Mutational analysis of a minibinder against a Maribacter GreA/GreB-domain protein

The starting design is a 79-residue minibinder that lays its first helix across the strands and loops of its target, a transcription elongation factor GreA/GreB C-terminal domain-containing protein from Maribacter. All structures and outcomes described here are computed predictions, plausible but untested by experiment.

Starting design: MRYRPDDVELYVKIALKIAKVALKSASSPSSLERVRRSLSSVSVIMYEGIPDPEALAEFSAAFLKLLRRIERRLREVRR

Target: MGLFKKRGAMKYGNLIFGKDNFVMVKYYLETNETIEDYTHQDTLKALKKNMLRCQLVETDEIPPDVVQIYSTVTVRSKSGWEETFDLVPPYEQNIKNDKISVISSLGAKIVGLSAGDTLQYGLPGNIVRLRIEKVAQSKKRVKLNTPKETFEKILSNRKKNLLTLNT

Computed backbone of the complex, before any changes:
């Protein structure tokens, strides 16, 4: 009985992002090409919304079981399928080598979640429930290849947007 | 580009792998039919969403192999 999480509950209540990961994910979301896949579009919209209310922490304060860019993630389906992949920046995506973009339809559903969390993945007519079984962190850090002014602007815009939403 | 073809390929890859595993554990006509229905959804997305003909050929070959296994299993359990 105590072994199963409630449906839809996140371990930490919200997504968790380190500041570097937050800025770079927002940057990728804003500079990505237009996507005509409506399910993928909806996933990216949901990520943007959930990032507004995320727990934003210093990079060294991220819990070790939270999915970040460069995490190695193991997911499992109800049917028993299990897969391990690396979460990577969009320009490093390589599906054949199990490197999945953070803004892909799967990556955007898992970034900021924790081990034990569940998600729904797929397209209408074929939606599966996945559970995050393991998260292993890498020593790699996402490269901040944006100007410092862009970094601060993204953090400042989040603060402004969060304040507006709460008023 | 209107969408990212490799993201559709990711979806198809995962869906086919899940169906393959589900087929190994399916034993009843109803469970086999559920796997077959999930593959029907995948086929539409695969043929409409993968523009590269070599990738499409590889995914369609894998899809047809699974479909033939399911049809064989359905004949066996209905005997």
């Amino acid at each position: 009985m105590g072994l199963f999480k409630k449906r839809g509950a996140m371990k930490y209540g919200n997504l968790i992002f380190g500041k570097d990961n937050f800025v770079m994910v927002k940057y990728y979301l804003e500079t990505n090409e237009t996507i005509e896949d409506y399910t993928h579009q909806d996933t990216l919209k949901a990520l943007k919304k959930n990032m507004l209310r995320c727990q934003l922490v210093e990079t060294d304060e991220i819990p070790p079981d939270v999915v970040q860019i460069y995490s190695t993630v193991t997911v499992r389906s109800k049917s028993g399928w299990e897969e391990t992949f690396d979460l990577v920046p969009p320009y490093e995506q390589n599906i054949k080598n199990d490197k999945i973009s953070v803004i892909s339809s799967l990556g955007a559903k898992i970034v900021g979640l924790s081990a034990g969390d569940t998600l729904q993945y797929g397209l209408p007519g074929n939606i599966v429930r996945l559970r995050i079984e393991k998260v292993a962190q890498s020593k790699k850090r996402v490269k901040l290849n944006t100007p410092k002014e862009t970094f601060e602007k993204i953090l400042s815009n989040r603060k402004k947007n969060l304040l507006t939403l709460n008023t | 580009m209107r969408y990212r073809p490799d993201d559709v390929e990711l979806y198809v890859k995962i869906a086919l792998k899940i169906a393959k595993v589900a087929l190994k554990s399916a034993s009843s006509p109803s469970s086999l039919e559920r796997v077959r229905r999930s593959l029907s959804s995948v086929s539409v997305i695969m043929y409409e969403g993968i523009p590269d003909p070599e990738a499409l050929a590889e995914f369609s070959a894998a899809f047809l192999k699974l479909l033939r296994r399911i049809e064989r299993r359905l004949r066996e359990v209905r005997r």

Along that helix, Leu10, Tyr11, Ile14 and Ile18 cover a largely hydrophobic surface that includes target Trp81, Ile95, Ile100, Tyr121, Leu123 and Val128. The binder's N-terminal loop lies beside target Ile35 and Glu36, and its second helix meets target Leu123 and Gly125. Each mutant is made from the best binder so far, called the parent sequence.

The first mutant has lysine in place of Arg4, which hydrogen-bonds to target Asn32 and touches Ile35, and isoleucine in place of Lys17, which contacts target Trp81 and pairs with Glu83. It is predicted to be strongly deleterious. No reliable binding mode emerges, and neither mutation can be singled out.

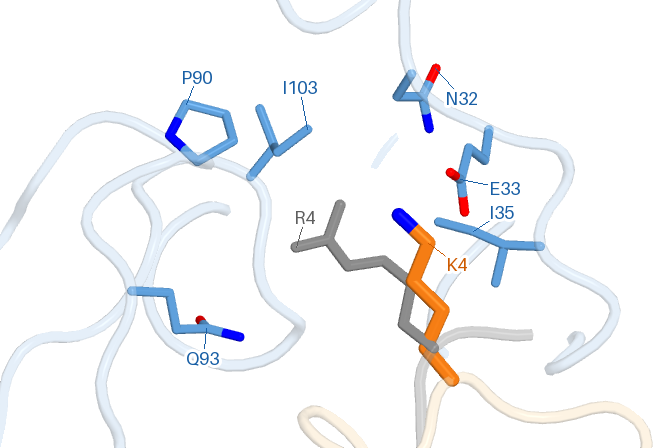
Lysine (orange) in place of Arg4 (gray), with target residues including Asn32 and Ile35 in blue. These views use one predicted model apiece and draw its polar contacts as dashes; the text goes by what most predictions agree on, which may be fewer bonds.

Alanine in place of Asp7 replaces a carboxylate that hydrogen-bonds to target His40 and Ser105 but lies near the like-charged target Asp37. The mutant underperforms in silico. Its placement becomes uncertain, suggesting that the hydrogen bonding outweighs the repulsion.

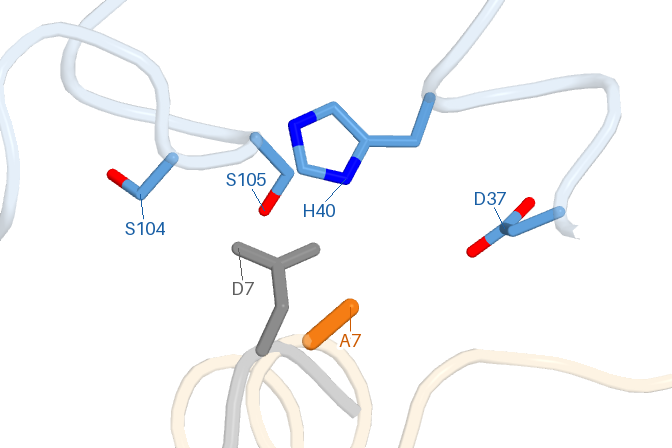
Alanine in place of Asp7, with target Asp37, His40 and Ser105.

Histidine in place of Arg4 shortens the side chain that reaches target Asn32 and Ile35. The calculation disfavors it. The complex is too uncertain for contacts to explain why.

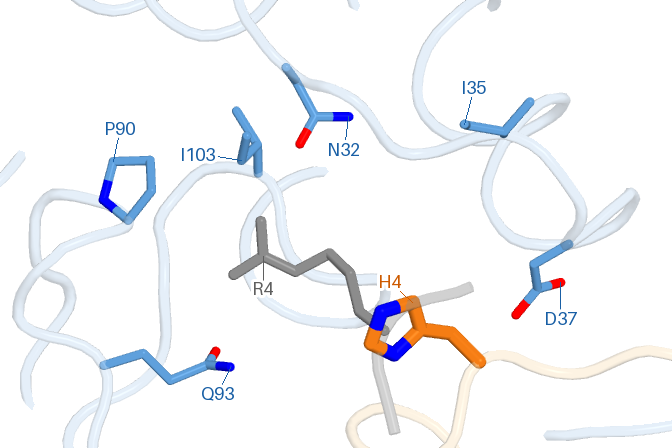
Histidine in place of Arg4, with target Asn32, Ile35 and Asp37.

The next mutant combines histidine in place of Tyr3, which grazes target Glu36 and Asp37, with methionine in place of Leu10, which rests against target Ile95 and Ile100. It is predicted to bind more weakly. There is no dependable arrangement of the chains to interpret, and either mutation could be responsible.

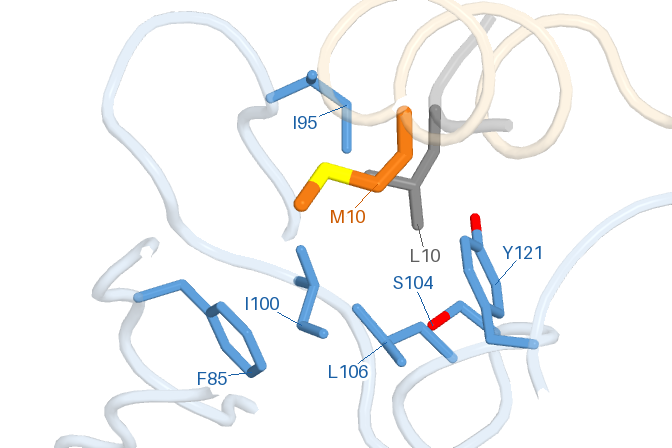
Methionine in place of Leu10, with target Ile95, Ile100 and Leu106.

Phenylalanine in place of Ala15 enlarges a first-helix residue that scarcely reaches target Asn126. The modelled interaction gets much stronger, and this mutant becomes the parent sequence. The ring lies against target Tyr121, Gly122, Asn126 and Val128, probably covering surface that a methyl group leaves exposed. Binder Tyr11 and Ser38 also gain contacts with target Asn126.

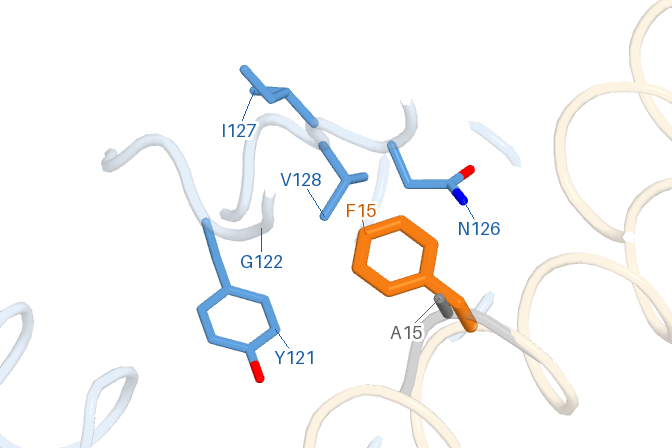
Phenylalanine in place of Ala15, with target Tyr121, Gly122, Asn126 and Val128.

Leucine in place of Lys13 removes an amine that forms a salt bridge with target Asp98 and a hydrogen bond to the backbone of target Ile95. The mutation is predicted to be neutral and is not kept. Leucine only brushes target Ile95, so the lysine's polar contacts may be worth little, as is common where water competes for them.

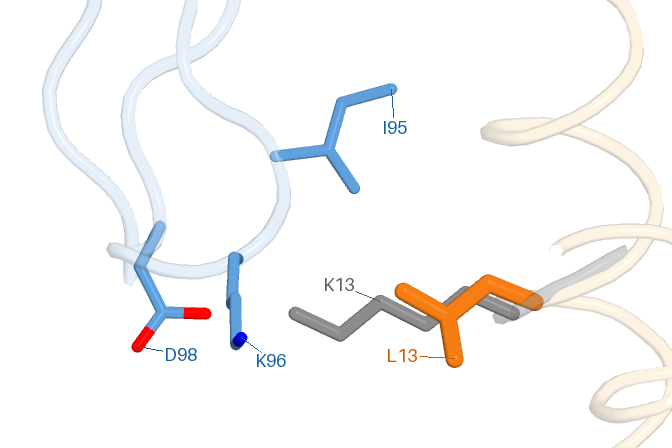
Leucine in place of Lys13, with target Ile95, Lys96 and Asp98.

Glycine in place of Tyr11 changes a residue that touches target Gly122 and Leu123 and hydrogen-bonds to target Asn126. It is strongly disfavored by the calculation. Glycine makes little contact, and binder Phe15 loses its hold on target Tyr121 and Gly122. The two rings may work together, and glycine may also destabilize the helix.

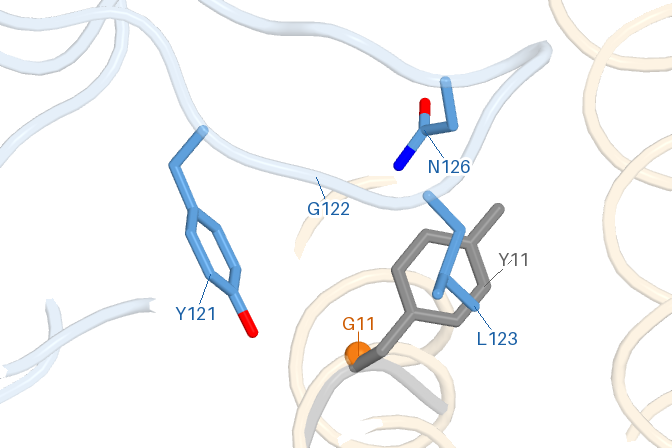
Glycine in place of Tyr11, with target Tyr121, Gly122, Leu123 and Asn126.

Lysine in place of Arg2 alters a loop residue that contacts target Glu36 and shares a backbone hydrogen bond with target Asp37. The modelled interaction is essentially unchanged, and the parent sequence stays. The backbone bond is lost, but lysine keeps the positive charge and still meets target Glu36, which appears sufficient.

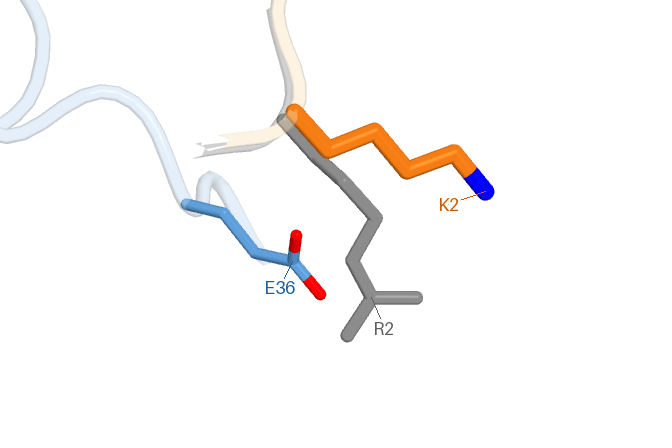
Lysine in place of Arg2, with target Glu36.

Leucine in place of Asp7 puts a nonpolar group where aspartate hydrogen-bonds to target His40 and the backbone of target Ser105. The mutant is predicted to bind far more weakly. Leucine leans on target His40, but its side chain cannot hydrogen-bond. Together with the alanine result, this suggests that the site needs a polar acceptor.

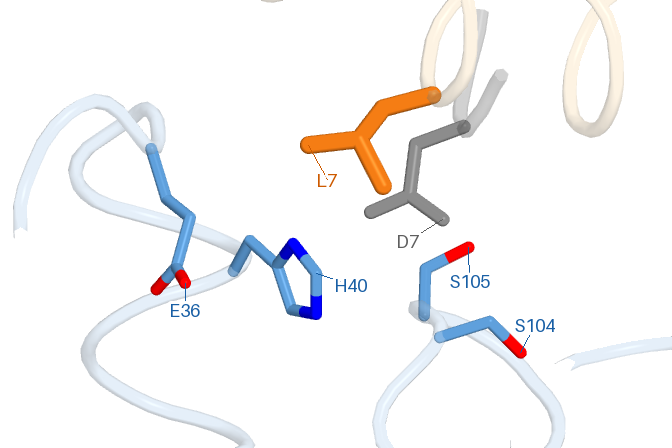
Leucine in place of Asp7, with target His40, Ser104 and Ser105.

Isoleucine in place of Leu10 moves the branch point of a side chain touching target Ile95, Ile100 and Leu106. It is predicted to be beneficial and joins the parent sequence. Isoleucine has the same partners, so local contacts do not explain the gain. The N-terminal loop may contribute, since binder Arg4 now engages target Asp37 and His40, although binder Arg2 and Asp7 lose hydrogen bonds there.

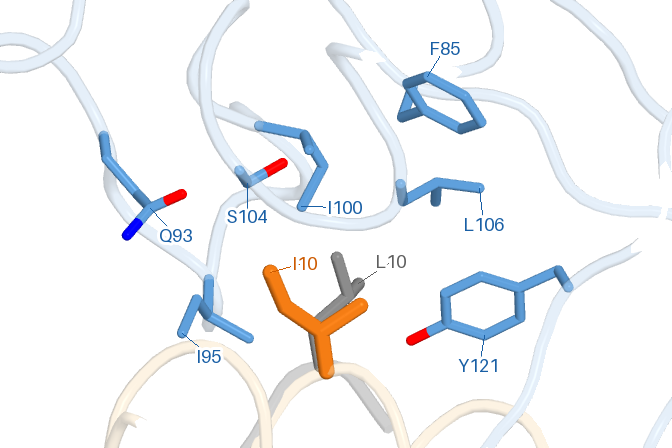
Isoleucine in place of Leu10, with target Ile95, Ile100 and Leu106.

Glutamine in place of Ile10 brings a polar amide to the same hydrophobic patch. The mutant performs about as well in silico, and isoleucine is retained. Glutamine keeps contact only with target Ile95, implying that covering the whole patch is not essential.

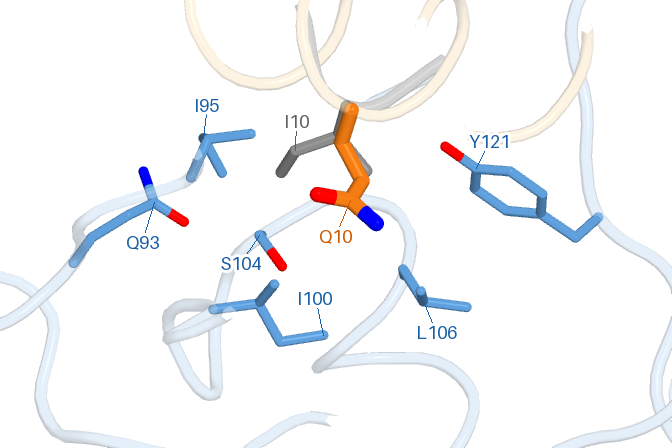
Glutamine in place of Ile10, with target Gln93, Ile95, Ile100 and Leu106.

Histidine in place of Phe15 exchanges the ring that now spans target Tyr121, Gly122, Asn126, Ile127 and Val128. The modelled interaction gets much weaker. Histidine adds a hydrogen bond to the backbone of target Asn126 but loses target Gly122 and Ile127. A smaller, more polar ring probably fits less well and costs more to bury.

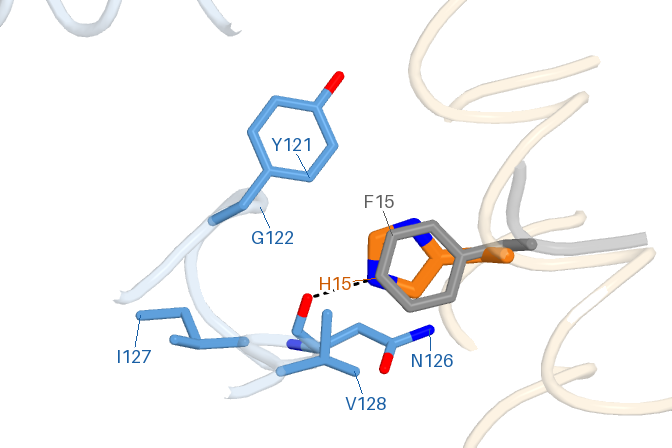
Histidine in place of Phe15, with target Tyr121, Asn126, Ile127 and Val128.

Another mutant carries glycine in place of Lys17, which contacts target Trp81 and Glu83, and leucine in place of Val42, a second-helix residue skimming target Asn126. It outperforms the parent sequence in silico, and both mutations are carried forward. Glycine only grazes target Trp81, and leucine remains marginal to target Asn126. The contacts do not explain the gain, which cannot be assigned to either mutation.

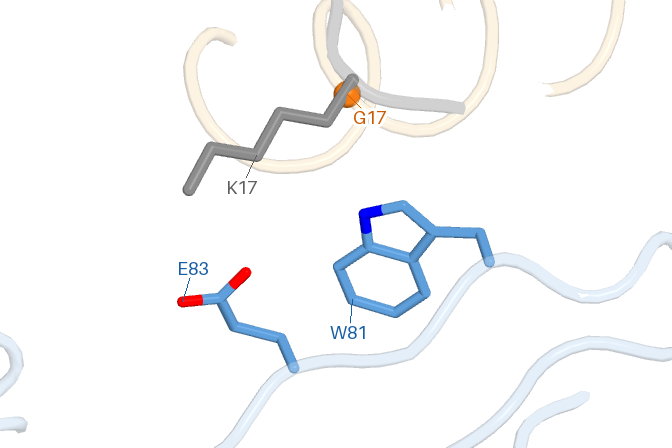
Glycine in place of Lys17, with target Trp81 and Glu83.

Arginine in place of Lys13 lengthens the cation that binds target Asp98 and the backbone of target Ile95. The calculation has no clear preference, so lysine stays. Arginine keeps these contacts and adds a salt bridge to target Glu83, again suggesting that charge pairing here matters little.

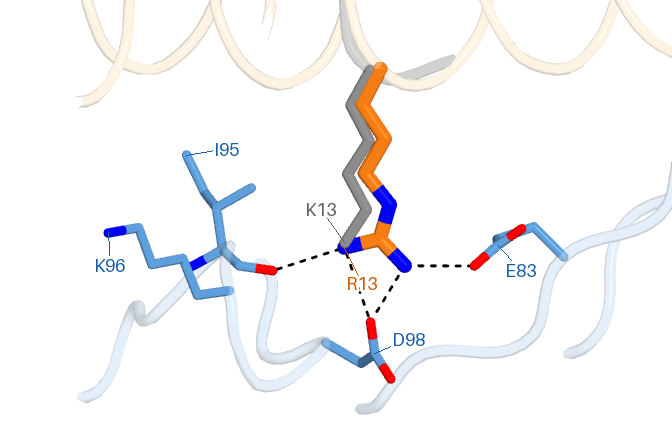
Arginine in place of Lys13, with target Glu83, Ile95 and Asp98.

Lysine in place of Arg2 recurs in the current parent sequence, where arginine rests against target Glu36. It is predicted to be neutral and is not adopted. Lysine only skims target Glu36 and Asp37, so close contact here seems dispensable.

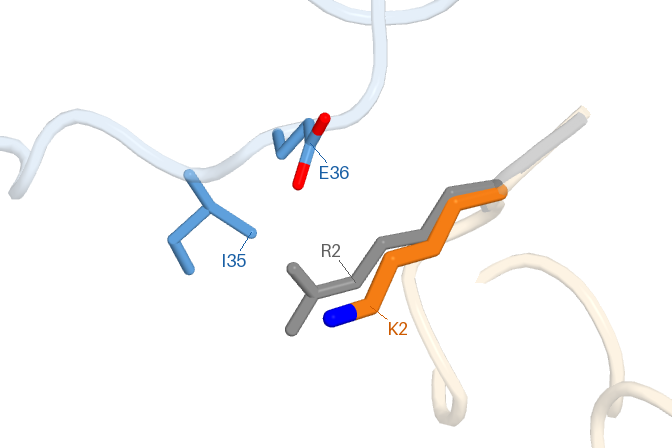
Lysine in place of Arg2, with target Ile35 and Glu36.

Alanine in place of Val12, which has no consistent target partner, is paired with threonine in place of Ile45, which sits against target Leu123. The pair is predicted to be strongly deleterious. Alanine likewise lacks a partner, threonine hardly reaches target Leu123, and binder Ser38 loses its hydrogen bond to target Asn126. Lost hydrophobic contact or looser packing within the binder could be the cause, but the two mutations cannot be separated.

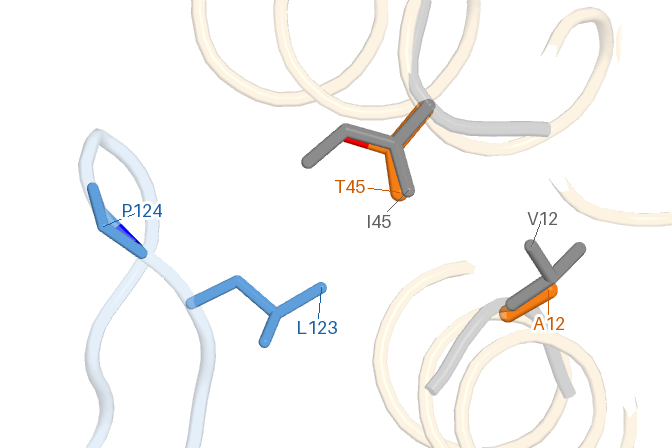
Threonine in place of Ile45 and alanine in place of Val12, with target Leu123 and Pro124.

Methionine in place of Phe15 substitutes a flexible nonpolar chain for the ring covering target Tyr121, Gly122 and Asn126 through Val128. The mutant underperforms in silico. Methionine retains only target Tyr121 and Val128, suggesting that a broad, flat shape matters as well as hydrophobicity.

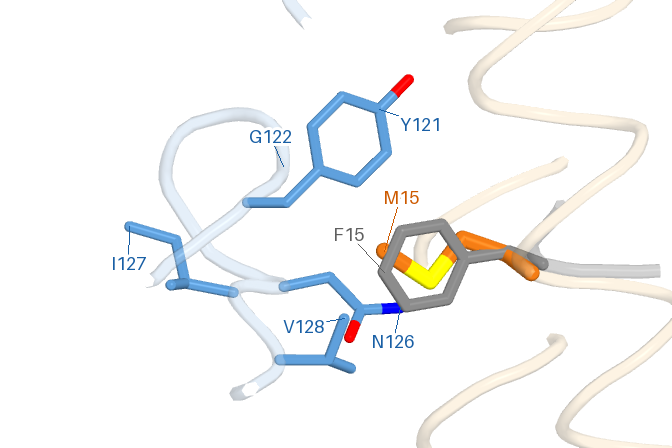
Methionine in place of Phe15, with target Tyr121, Asn126 and Val128.

The best design carries Ile10, Phe15, Gly17 and Leu42. It has a confidently modelled interface and is predicted to bind much more tightly than the starting design.

Final design: MRYRPDDVEIYVKIFLGIAKVALKSASSPSSLERVRRSLSSLSVIMYEGIPDPEALAEFSAAFLKLLRRIERRLREVRR

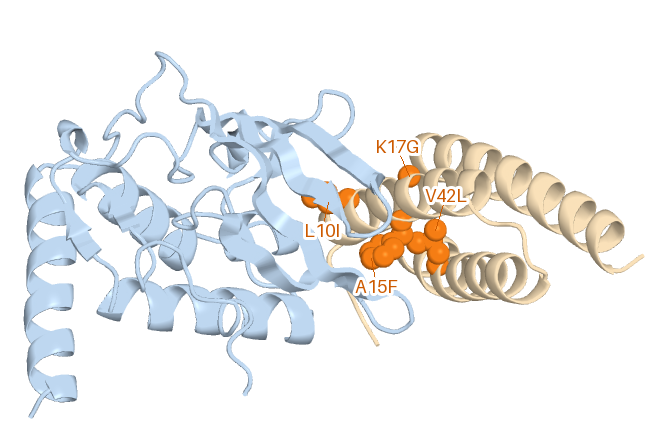
The final complex, with the target in pale blue, the binder in pale orange and side chains that differ from the start as orange spheres.

The predictions favor large aromatic side chains at binder positions 11 and 15, set against the target segment from Tyr121 to Val128, with phenylalanine at 15 giving the clearest gain. They also favor aspartate at 7, whose hydrogen bond to the backbone of target Ser105 persists in every parent sequence. Binder Ile14, Ile18 and Val21 provide nonpolar cover for target Trp81, though none is varied here, and binder Ile45 does the same for target Leu123. Arginine is preferred at 4, and isoleucine or glutamine serves at 10, while positions 2 and 13 tolerate the mutations tried. Gly17 and Leu42 are supported only as a pair. The calculations argue against nonpolar residues at 7, glycine at 11, a polar ring or flexible chain at 15, and shrinking Val12 and Ile45 together.